# Side-chain swaps in an antibody Fv against a DUF2922 protein

Our target was the DUF2922 domain-containing protein from a Clostridiales bacterium: METRLEMIFKTGAGRKFRLTLDNPRPDLDPSEIQAAMNLIISKNLFAVDGDVTEIDSAHIITTQTEPVEFI

The starting Fv, numbered sequentially along each chain, was: VH: QVQLVQSGAEVKKPGASVKVSCKASGYTPIDYLINWVRQAPGQGLEWMGWILLSLGFPNYAQKVQGRVTMTADTSTSTAYMDLRSLRSDDTAVYYCARDRESDYDYYLAVWGQGTTVTVSS VL: DIVMTQTPLSLSVTPGQPASISCKSSQSIVDSDGNTYLYWYLQKPGQPPQLLIYKVSNRYSGVPDRFSGSGSGTDFTLKISRVEAEDVGIYYCMQEYGSPSTFGQGTKVEIK

In silico complex, binder last:
């Protein structure tokens, strides 16, 4: 089972900006994700047009691969 | 007061890997950035990347992309920088550094003591 | 990459005299938020760098007022009004606007 954290922001230019993290900590809770996203905004960590200005959404995406057994 | 304490000096051969640790002591929230900066002998400072400690989310300088892994252990407030496929031009003092407290106006206000990595054949 | 160019690369200064260091960026480092992400550091012999000036002109806590920063756009200056023996070391400008963050080559300041 593979997990990925997707963090989506709004920019001042009216676009969305996406960051992804493979295999985030399994004990990561929503308040930690929100605090980190707010930090990314407040410290202006990414040089994008209009700057990253607000949180849009975040998702934990889980992907499973189940082998098909052939007899 | 926050201090950054780094692991000791390393001597490596070309092709090996090195892992440097950087432990925050005193009170520090886990939601800060740790930056890694290196300095080759007699040379200036070179930014290598940062890691956002709470998420373990790294951002690497393109020059070292693919050879570096930055990780964090939130339970010990420790950041790690693992540099692989070492070359002689990776010989440097490696520093960790961060902002002081929650002040967004500062950048790299608190520095570790440095870790000397020597890569020689 | 944003190239930061310092001049001079070396200064030899009589104690008590002023010193001036120029830093030029290869492009504007002014963000749309109005901030200019230009920093000055001093690396004393055998020590890690220490922050002197943040965002062009603001002295970091504990930095003597003989240090001042100025500039705009792409041209920046660090001035030391009266150089003291404890000011010996290598001075770096740094931008944090673009990725990667980049440093100037350094200016070595010595007492003659």
């Amino acid at each position: 089972m593979e997990t990925r954290l997707e963090m989506i922001f709004k920019t001042g230019a009216g676009r969305k900006f996406r960051l992804t993290l493979d295999n985030p900590r399994p004990d990561l809770d929503p308040s930690e994700i929100q605090a980190a996203m707010n930090l990314i905004i407040s410290k202006n960590l990414f040089a994008v047009d209009g700057d990253v200005t607000e949180i849009d959404s975040a998702h934990i995406i889980t992907t499973q691969t189940e082998p098909v057994e052939f007899i | 007061q926050v201090q950054l304490v780094q692991s000791g000096a390393e001597v490596k051969k070309p092709g090996a890997s090195v892992k440097v640790s950087c432990k925050a002591s005193g009170y520090t929230p886990i939601d800060y950035l740790i930056n890694w900066v290196r300095q080759a002998p007699g040379q200036g400072l070179e930014w290598m990347g940062w890691i956002l400690l709470s998420l373990g989310f790294p951002n690497y300088a393109q020059k070292v992309q693919g050879r570096v892994t930055m990780t964090a252990d939130t339970s010990t407030s420790t950041a790690y920088m693992d540099l692989r496929s070492l070359r002689s031009d990776d010989t440097a003092v490696y520093y960790c550094a961060r902002d002081r407290e929650s002040d967004y106006d500062y950048y790299l206000a608190v520095w570790g003591q440095g870790t000397t990595v020597t890569v020689s054949s | 990459d944003i190239v930061m160019t310092q001049t001079p690369l070396s200064l030899s200064v009589t104690p008590g005299q002023p010193a001036s260091i120029s830093c030029k960026s290869s492009q504007s480092i002014v963000d749309s938020d109005g901030n200019t992400y230009l920093y000055w550091y001093l690396q004393k012999p055998g020590q890690p760098p220490q922050l002197l000036i943040y965002k062009v002109s603001n002295r970091y806590s504990g930095v003597p007022d003989r240090f001042s920063g100025s500039g705009s756009g792409t041209d920046f200056t660090l001035k030391i009004s009266r150089v003291e023996a404890e000011d010996v070391g290598i001075y770096y400008c740094m931008q944090e606007y673009g990725s990667p963050s980049t440093f100037g080559q350094g200016t070595k300041v010595e007492i003659k």

Every structure and outcome here reflects a prediction model's view of the interface, and none was measured at the bench.

## Heavy D31V/F57Q

Let's begin with heavy D31V/F57Q. Heavy D31, in CDR-H1, only grazed target L39, while heavy F57, in CDR-H2, lay against the target's strand residues M7, L19 and L21.

The result was a large predicted loss, and the starting Fv remained the working design. The variant could not be placed on the target with confidence. A polar glutamine plausibly suited that greasy patch poorly, but we cannot separate its effect from the valine's.

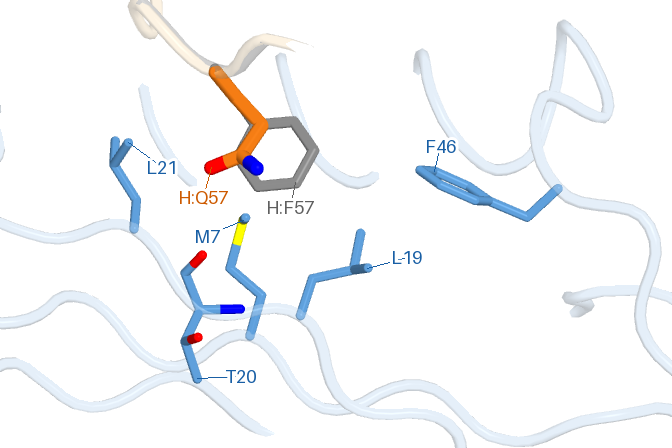
Heavy F57Q is laid onto the earlier pose near target M7, L19 and L21, with the old side chain gray, the new one orange and target residues blue. Dashes in these pictures mark polar contacts in a single prediction; the text goes by what most predictions agree on, which may be fewer bonds.

## Heavy P29S/L55I

Next came heavy P29S/L55I. Heavy P29, in CDR-H1, had no consistent partner, whereas heavy L55, in CDR-H2, sat among target L5, M7, L28 and A36.

This pair was computed to be favorable, and both swaps entered the working design. Heavy S29 likewise found no regular contact, and heavy I55 kept target M7, L28 and A36 but dropped L5. The contacts alone don't explain the gain. Isoleucine may have fitted better, or removing proline may have relaxed CDR-H1.

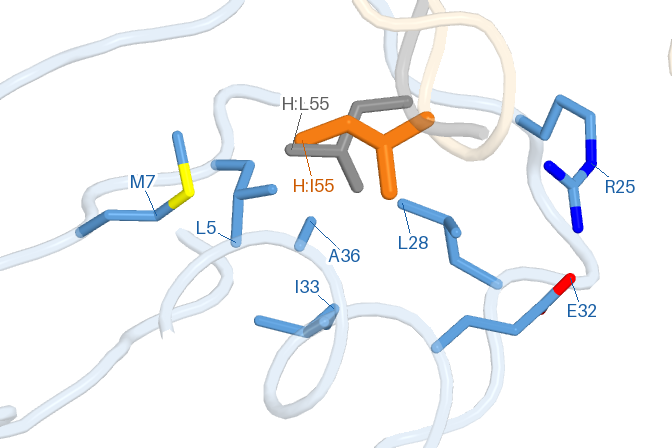
Heavy L55I is shown among target L5, M7, L28, I33 and A36.

## Heavy I55W/F57L

Heavy I55W/F57L changed two hydrophobic residues in CDR-H2. The isoleucine had rested on target M7, L28 and A36, and the phenylalanine on target M7, L19 and L21.

The predicted loss was severe, so neither swap was kept. No reliable binding arrangement emerged. Tryptophan's double ring may have been too big for a space that accepted leucine and isoleucine, although that swap was not tested alone.

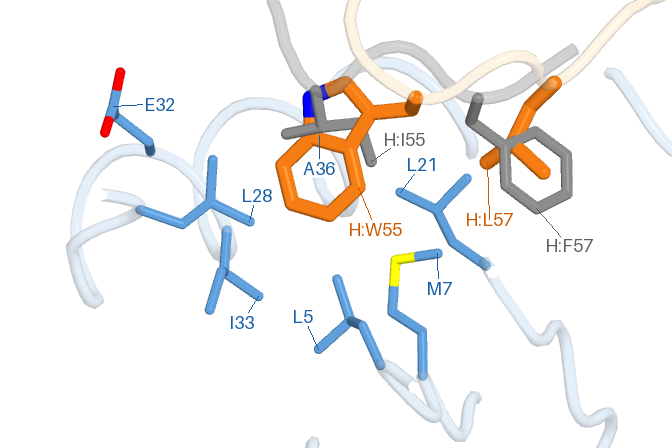
Heavy I55W/F57L appears with target M7, L21, L28 and A36.

## Heavy D99Y

Now consider a single swap, heavy D99Y. This CDR-H3 aspartate had formed a salt bridge with K43, on a target helix.

Tyrosine was computed to be unfavorable, and the aspartate stayed. The new ring made no lasting contact with the target. The simplest reading is that the swap removed a useful charge pair and supplied nothing in return.

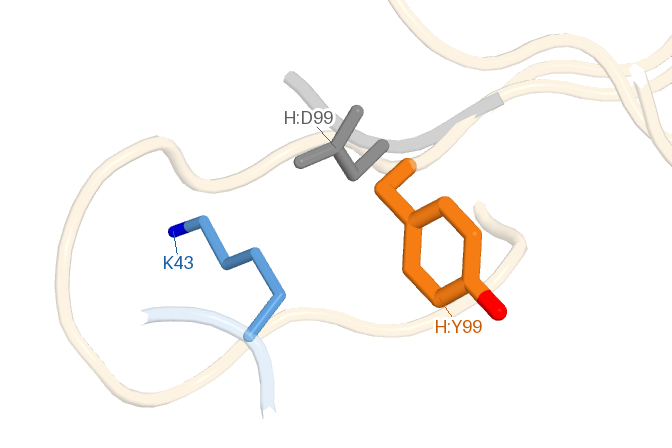
Heavy D99Y is drawn with target K43.

## Heavy D31N/S54G

The next variant was heavy D31N/S54G. In the working design, heavy D31 skimmed target A35 and L39, and heavy S54 used its backbone to hydrogen-bond with target R25.

The prediction was essentially unchanged, and the pair was set aside. Heavy N31 leaned on target A35 and hydrogen-bonded to its backbone, while heavy G54 preserved the bond to target R25. That makes chemical sense, since a backbone bond needs no side chain. Notice, though, that an added hydrogen bond brought no net benefit to this pair.

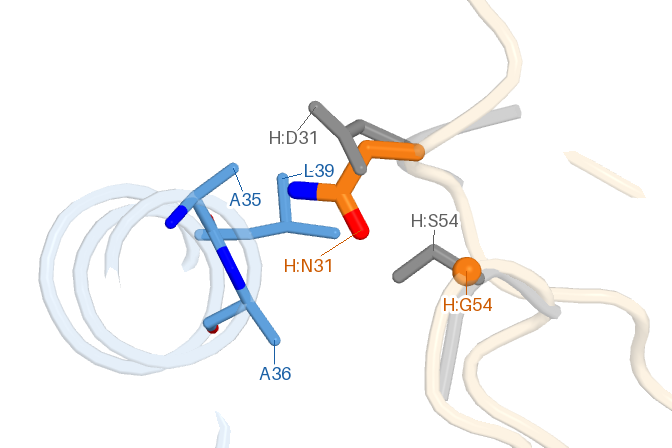
Heavy D31N/S54G is shown with target A35, A36 and L39.

## Heavy I55F and light D31S

Heavy I55F was then paired with light D31S. Heavy I55 had nestled against target M7, L28 and A36. Light D31, in CDR-L1, had hydrogen-bonded to target N44 while lying near another negative charge, target D51.

Together they were computed to be strongly unfavorable and were dropped. The modelled complex was too uncertain for us to read contacts. As with tryptophan, an aromatic ring at heavy 55 may have crowded the site, but removing the light-chain hydrogen bond could also have mattered.

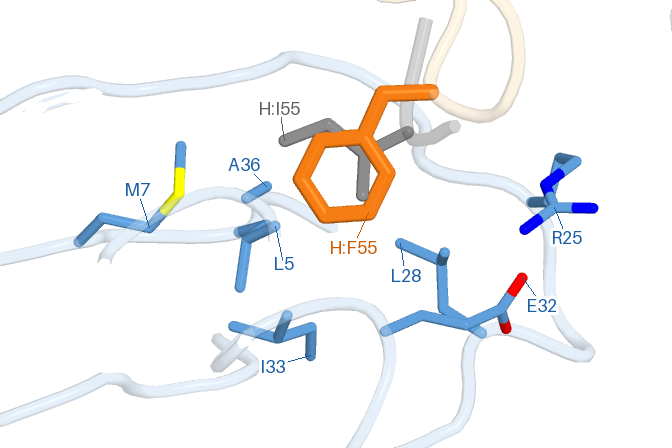
Heavy I55F appears among target M7, L28, I33 and A36.

## Heavy F57A

What about heavy F57A on its own? This swap cut the side chain covering target M7, L19 and L21 down to a methyl group.

It produced a large predicted loss, and phenylalanine was retained. Again the Fv had no trustworthy placement. Because nothing else changed, we can assign this result to heavy 57, where alanine was probably too small to cover the hydrophobic face of the strands.

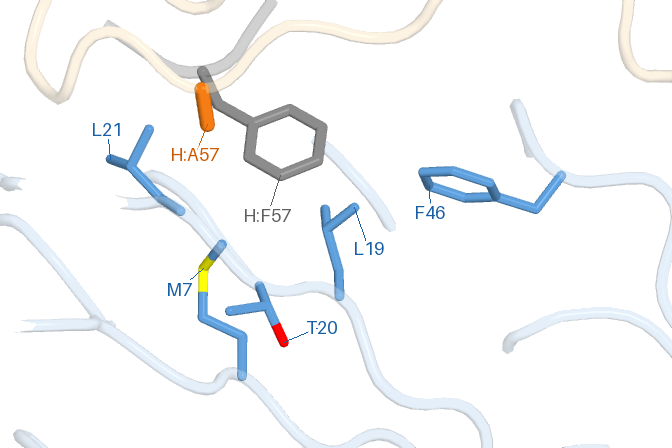
Heavy F57A is drawn with target M7, L19, L21 and F46.

## Heavy D31A

Another alanine swap followed, heavy D31A. The aspartate had made only glancing contact with target A35 and L39.

Here we saw a predicted gain, and the swap joined the working design. Heavy A31 settled against both residues. Its neighbors gained contacts too, heavy I30 with target E32 and A35, and heavy L33 with target L39. A small, uncharged side chain probably let CDR-H1 approach the helix without the cost of stripping water from a carboxylate.

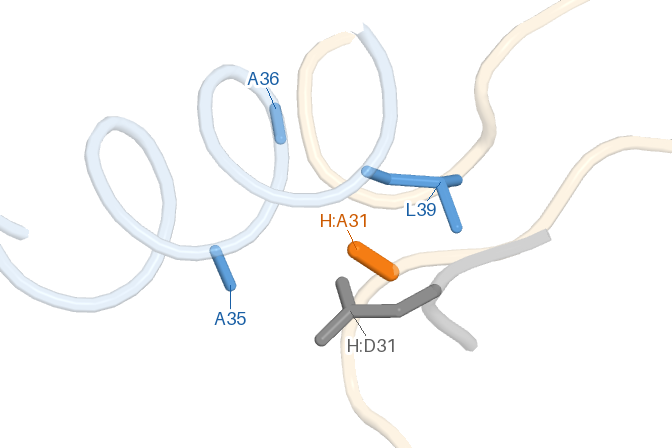
Heavy D31A is shown beside target A35, A36 and L39.

## Heavy F57L/Y104P

Heavy F57L/Y104P replaced two aromatic residues. Heavy F57 now touched target F46 as well as M7, L19 and L21. Heavy Y104, in CDR-H3, lay against target L39 and K43, with its backbone hydrogen-bonded to that lysine.

The variant was computed to be roughly neutral and was not carried forward. Heavy L57 kept only target F46, and heavy P104 just brushed target K43. Those sparser contacts don't explain why the prediction held. Leucine may have been an adequate hydrophobic substitute, or a benefit from proline may have hidden its cost.

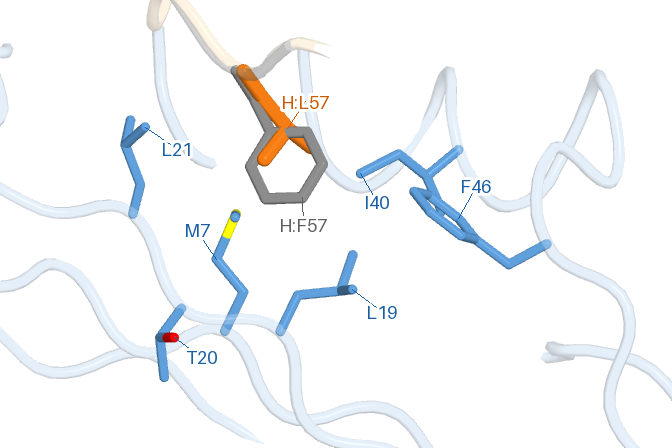
Heavy F57L appears with target M7, L19, L21 and F46.

## Heavy L33W/L52V

In heavy L33W/L52V, one leucine grew and another shrank. Heavy L33 had contacted target L39 and L45, and heavy L52 had lain along the target helix at A36, L39 and I40.

A steep predicted loss followed, so both leucines stayed. Heavy W33 kept the old partners and added target K43, while heavy V52 no longer reached target I40. Elsewhere, heavy D99 pressed against target K43, and light D33 came near the like-charged target D51. Crowding by tryptophan, a gap beside valine or that repulsion could each have contributed.

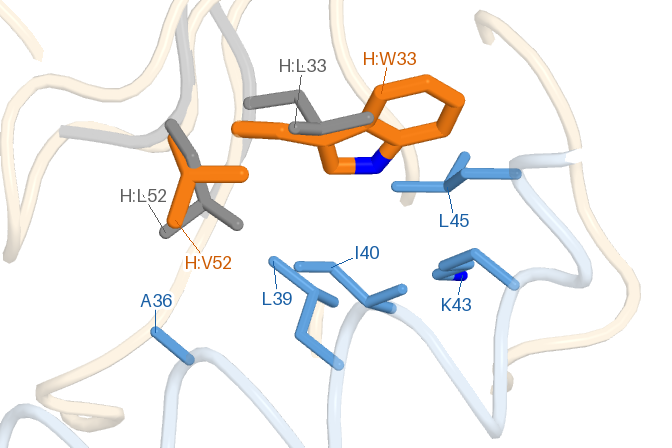
Heavy L33W/L52V is drawn with target A36, L39, I40, K43 and L45.

## Heavy Y104P and light D33K

Heavy Y104P returned, this time with light D33K. Recall that the tyrosine had touched target L39 and K43 and bonded to the latter through its backbone. Light D33, in CDR-L1, had no stable target contact.

This combination was computed to be favorable and became the working design. Heavy P104 rested on target S42, and light K33 came just within reach of target D51. Backbone hydrogen bonds appeared from heavy Y106 to target K43 and from light S32 to target D51. Light Y37 met target N44, although heavy I30 left target A35.

Lysine plausibly suited the acidic neighborhood, and proline may have reshaped CDR-H3. Neither was tested alone, so the gain belongs to the pair.

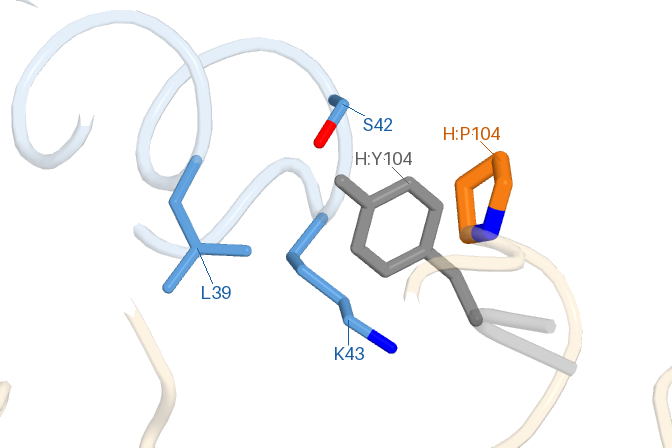
Heavy Y104P is shown with target L39, S42 and K43.

## Heavy F57H/D99E

Then came heavy F57H/D99E. The phenylalanine had covered target M7, L19 and L21, and the aspartate had both leaned on target K43 and formed a salt bridge with it.

The pair was computed to be highly unfavorable and was discarded. Heavy H57 only skimmed the strands, and heavy E99 touched target K43 without the salt bridge. Heavy I55 also lost a contact with target I33, and heavy Y106 lost its bond to target K43. Keeping a ring and a charge was not enough, perhaps because histidine was too polar or glutamate too long.

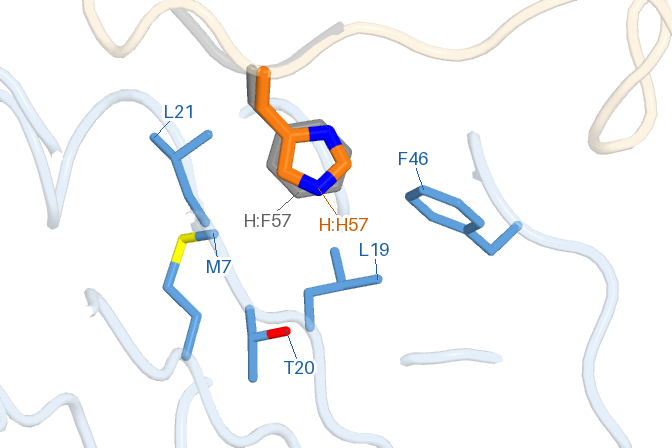
Heavy F57H appears beside target M7, L19, T20 and L21.

## Heavy F57W and light G98I

Heavy F57W was combined with light G98I. Heavy F57 had its usual partners, target M7, L19 and L21, while light G98, in CDR-L3, lightly touched the target loop from N44 to A47.

The predicted loss was large, leaving the working design as it was. Heavy W57 contacted target L19, L21, I40 and F46 and hydrogen-bonded to the backbone of target T20, but gave up target M7. Light I98 grazed only target A47. Heavy I30 and A31 gained helix contacts, whereas light S32 lost its backbone bond to target D51 and light Y37 left target N44. Added bulk at either position may have tilted the Fv away from the target loop.

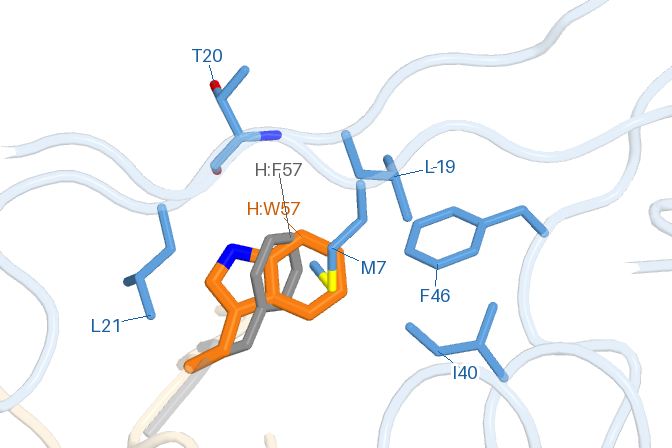
Heavy F57W is drawn with target M7, L19, T20, L21, I40 and F46.

## Heavy D99W and light G98Y

Heavy D99W and light G98Y introduced two aromatic side chains. The aspartate had been paired with target K43, and the glycine had skirted target N44 through A47.

This was a predicted loss, and neither swap was adopted. Heavy W99 found no steady partner, though light Y98 lay against target A47. Heavy Y106 gained packing with target K43, but heavy I55 lost target I33 and light Y37 lost target N44. As with heavy D99Y, the missing salt bridge is a likely cause, while the light-chain swap's share remains unclear.

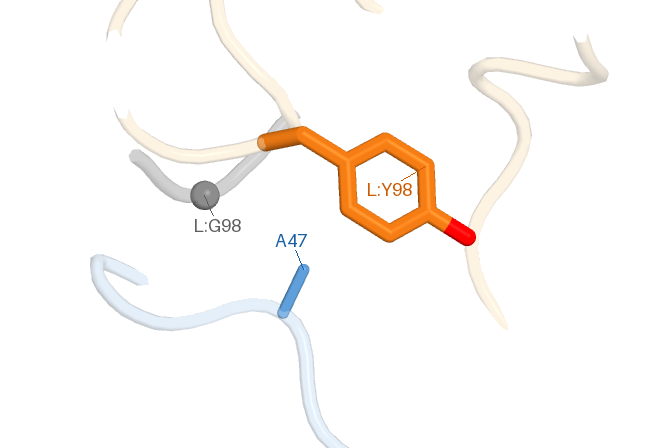
Light G98Y is shown near target A47, with the old binder laid onto the new pose.

## Heavy N59I

Heavy N59I changed a CDR-H2 asparagine that had made faint contact with target F46.

The computed outcome was about level, and the asparagine stayed. Heavy I59 made fuller contact with target F46, but heavy F57 lost target M7. One hydrophobic contact may simply have been traded for another.

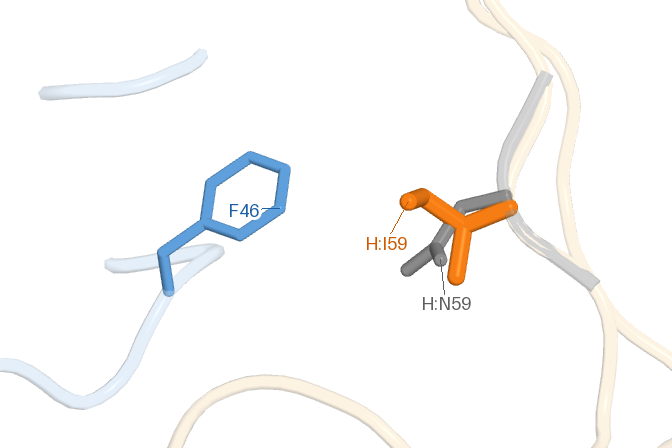
Heavy N59I appears next to target F46.

## Heavy P29S/D31A/L55I/Y104P and light D33K

The best design overall carried heavy P29S/D31A/L55I/Y104P and light D33K. Together these gave a large predicted gain over the start, with a confidently modelled interface.

Its sequence was: VH: QVQLVQSGAEVKKPGASVKVSCKASGYTSIAYLINWVRQAPGQGLEWMGWILLSIGFPNYAQKVQGRVTMTADTSTSTAYMDLRSLRSDDTAVYYCARDRESDPDYYLAVWGQGTTVTVSS VL: DIVMTQTPLSLSVTPGQPASISCKSSQSIVDSKGNTYLYWYLQKPGQPPQLLIYKVSNRYSGVPDRFSGSGSGTDFTLKISRVEAEDVGIYYCMQEYGSPSTFGQGTKVEIK

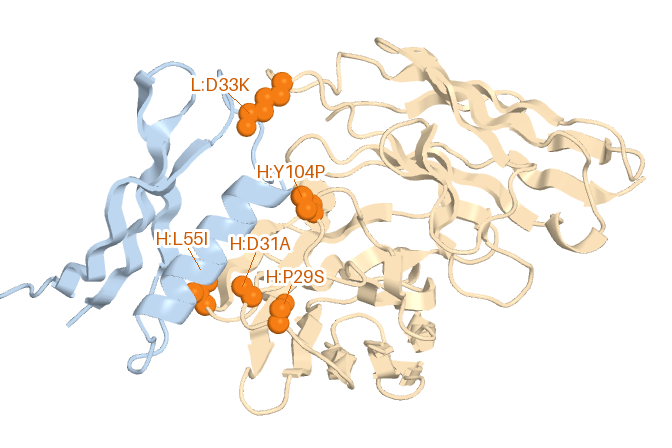
The whole final complex is shown with the target pale blue, the binder pale orange and side chains that differ from the start as orange spheres.

So what did this target want from a binder? The predictions favored a closely fitted hydrophobic center. That meant phenylalanine at heavy 57 over target M7, L19 and L21, and a medium aliphatic residue such as isoleucine at heavy 55. Heavy L33 and L52 lay against the helix around target L39, and heavy W50, which was never varied, covered target L45 and F46.

Around that center, the predictions favored a small alanine at heavy 31 and an aspartate at heavy 99 to pair with target K43. They also favored proline at heavy 104 together with lysine at light 33, near target D51.

The clearest things to avoid were trimming heavy 57 to alanine and giving up the salt bridge at heavy 99. With less certainty, because the swaps came in pairs, the predictions also argued against aromatics at heavy 55, polar or oversized residues at heavy 57, resizing heavy L33 and L52 together, and adding bulk at light 98.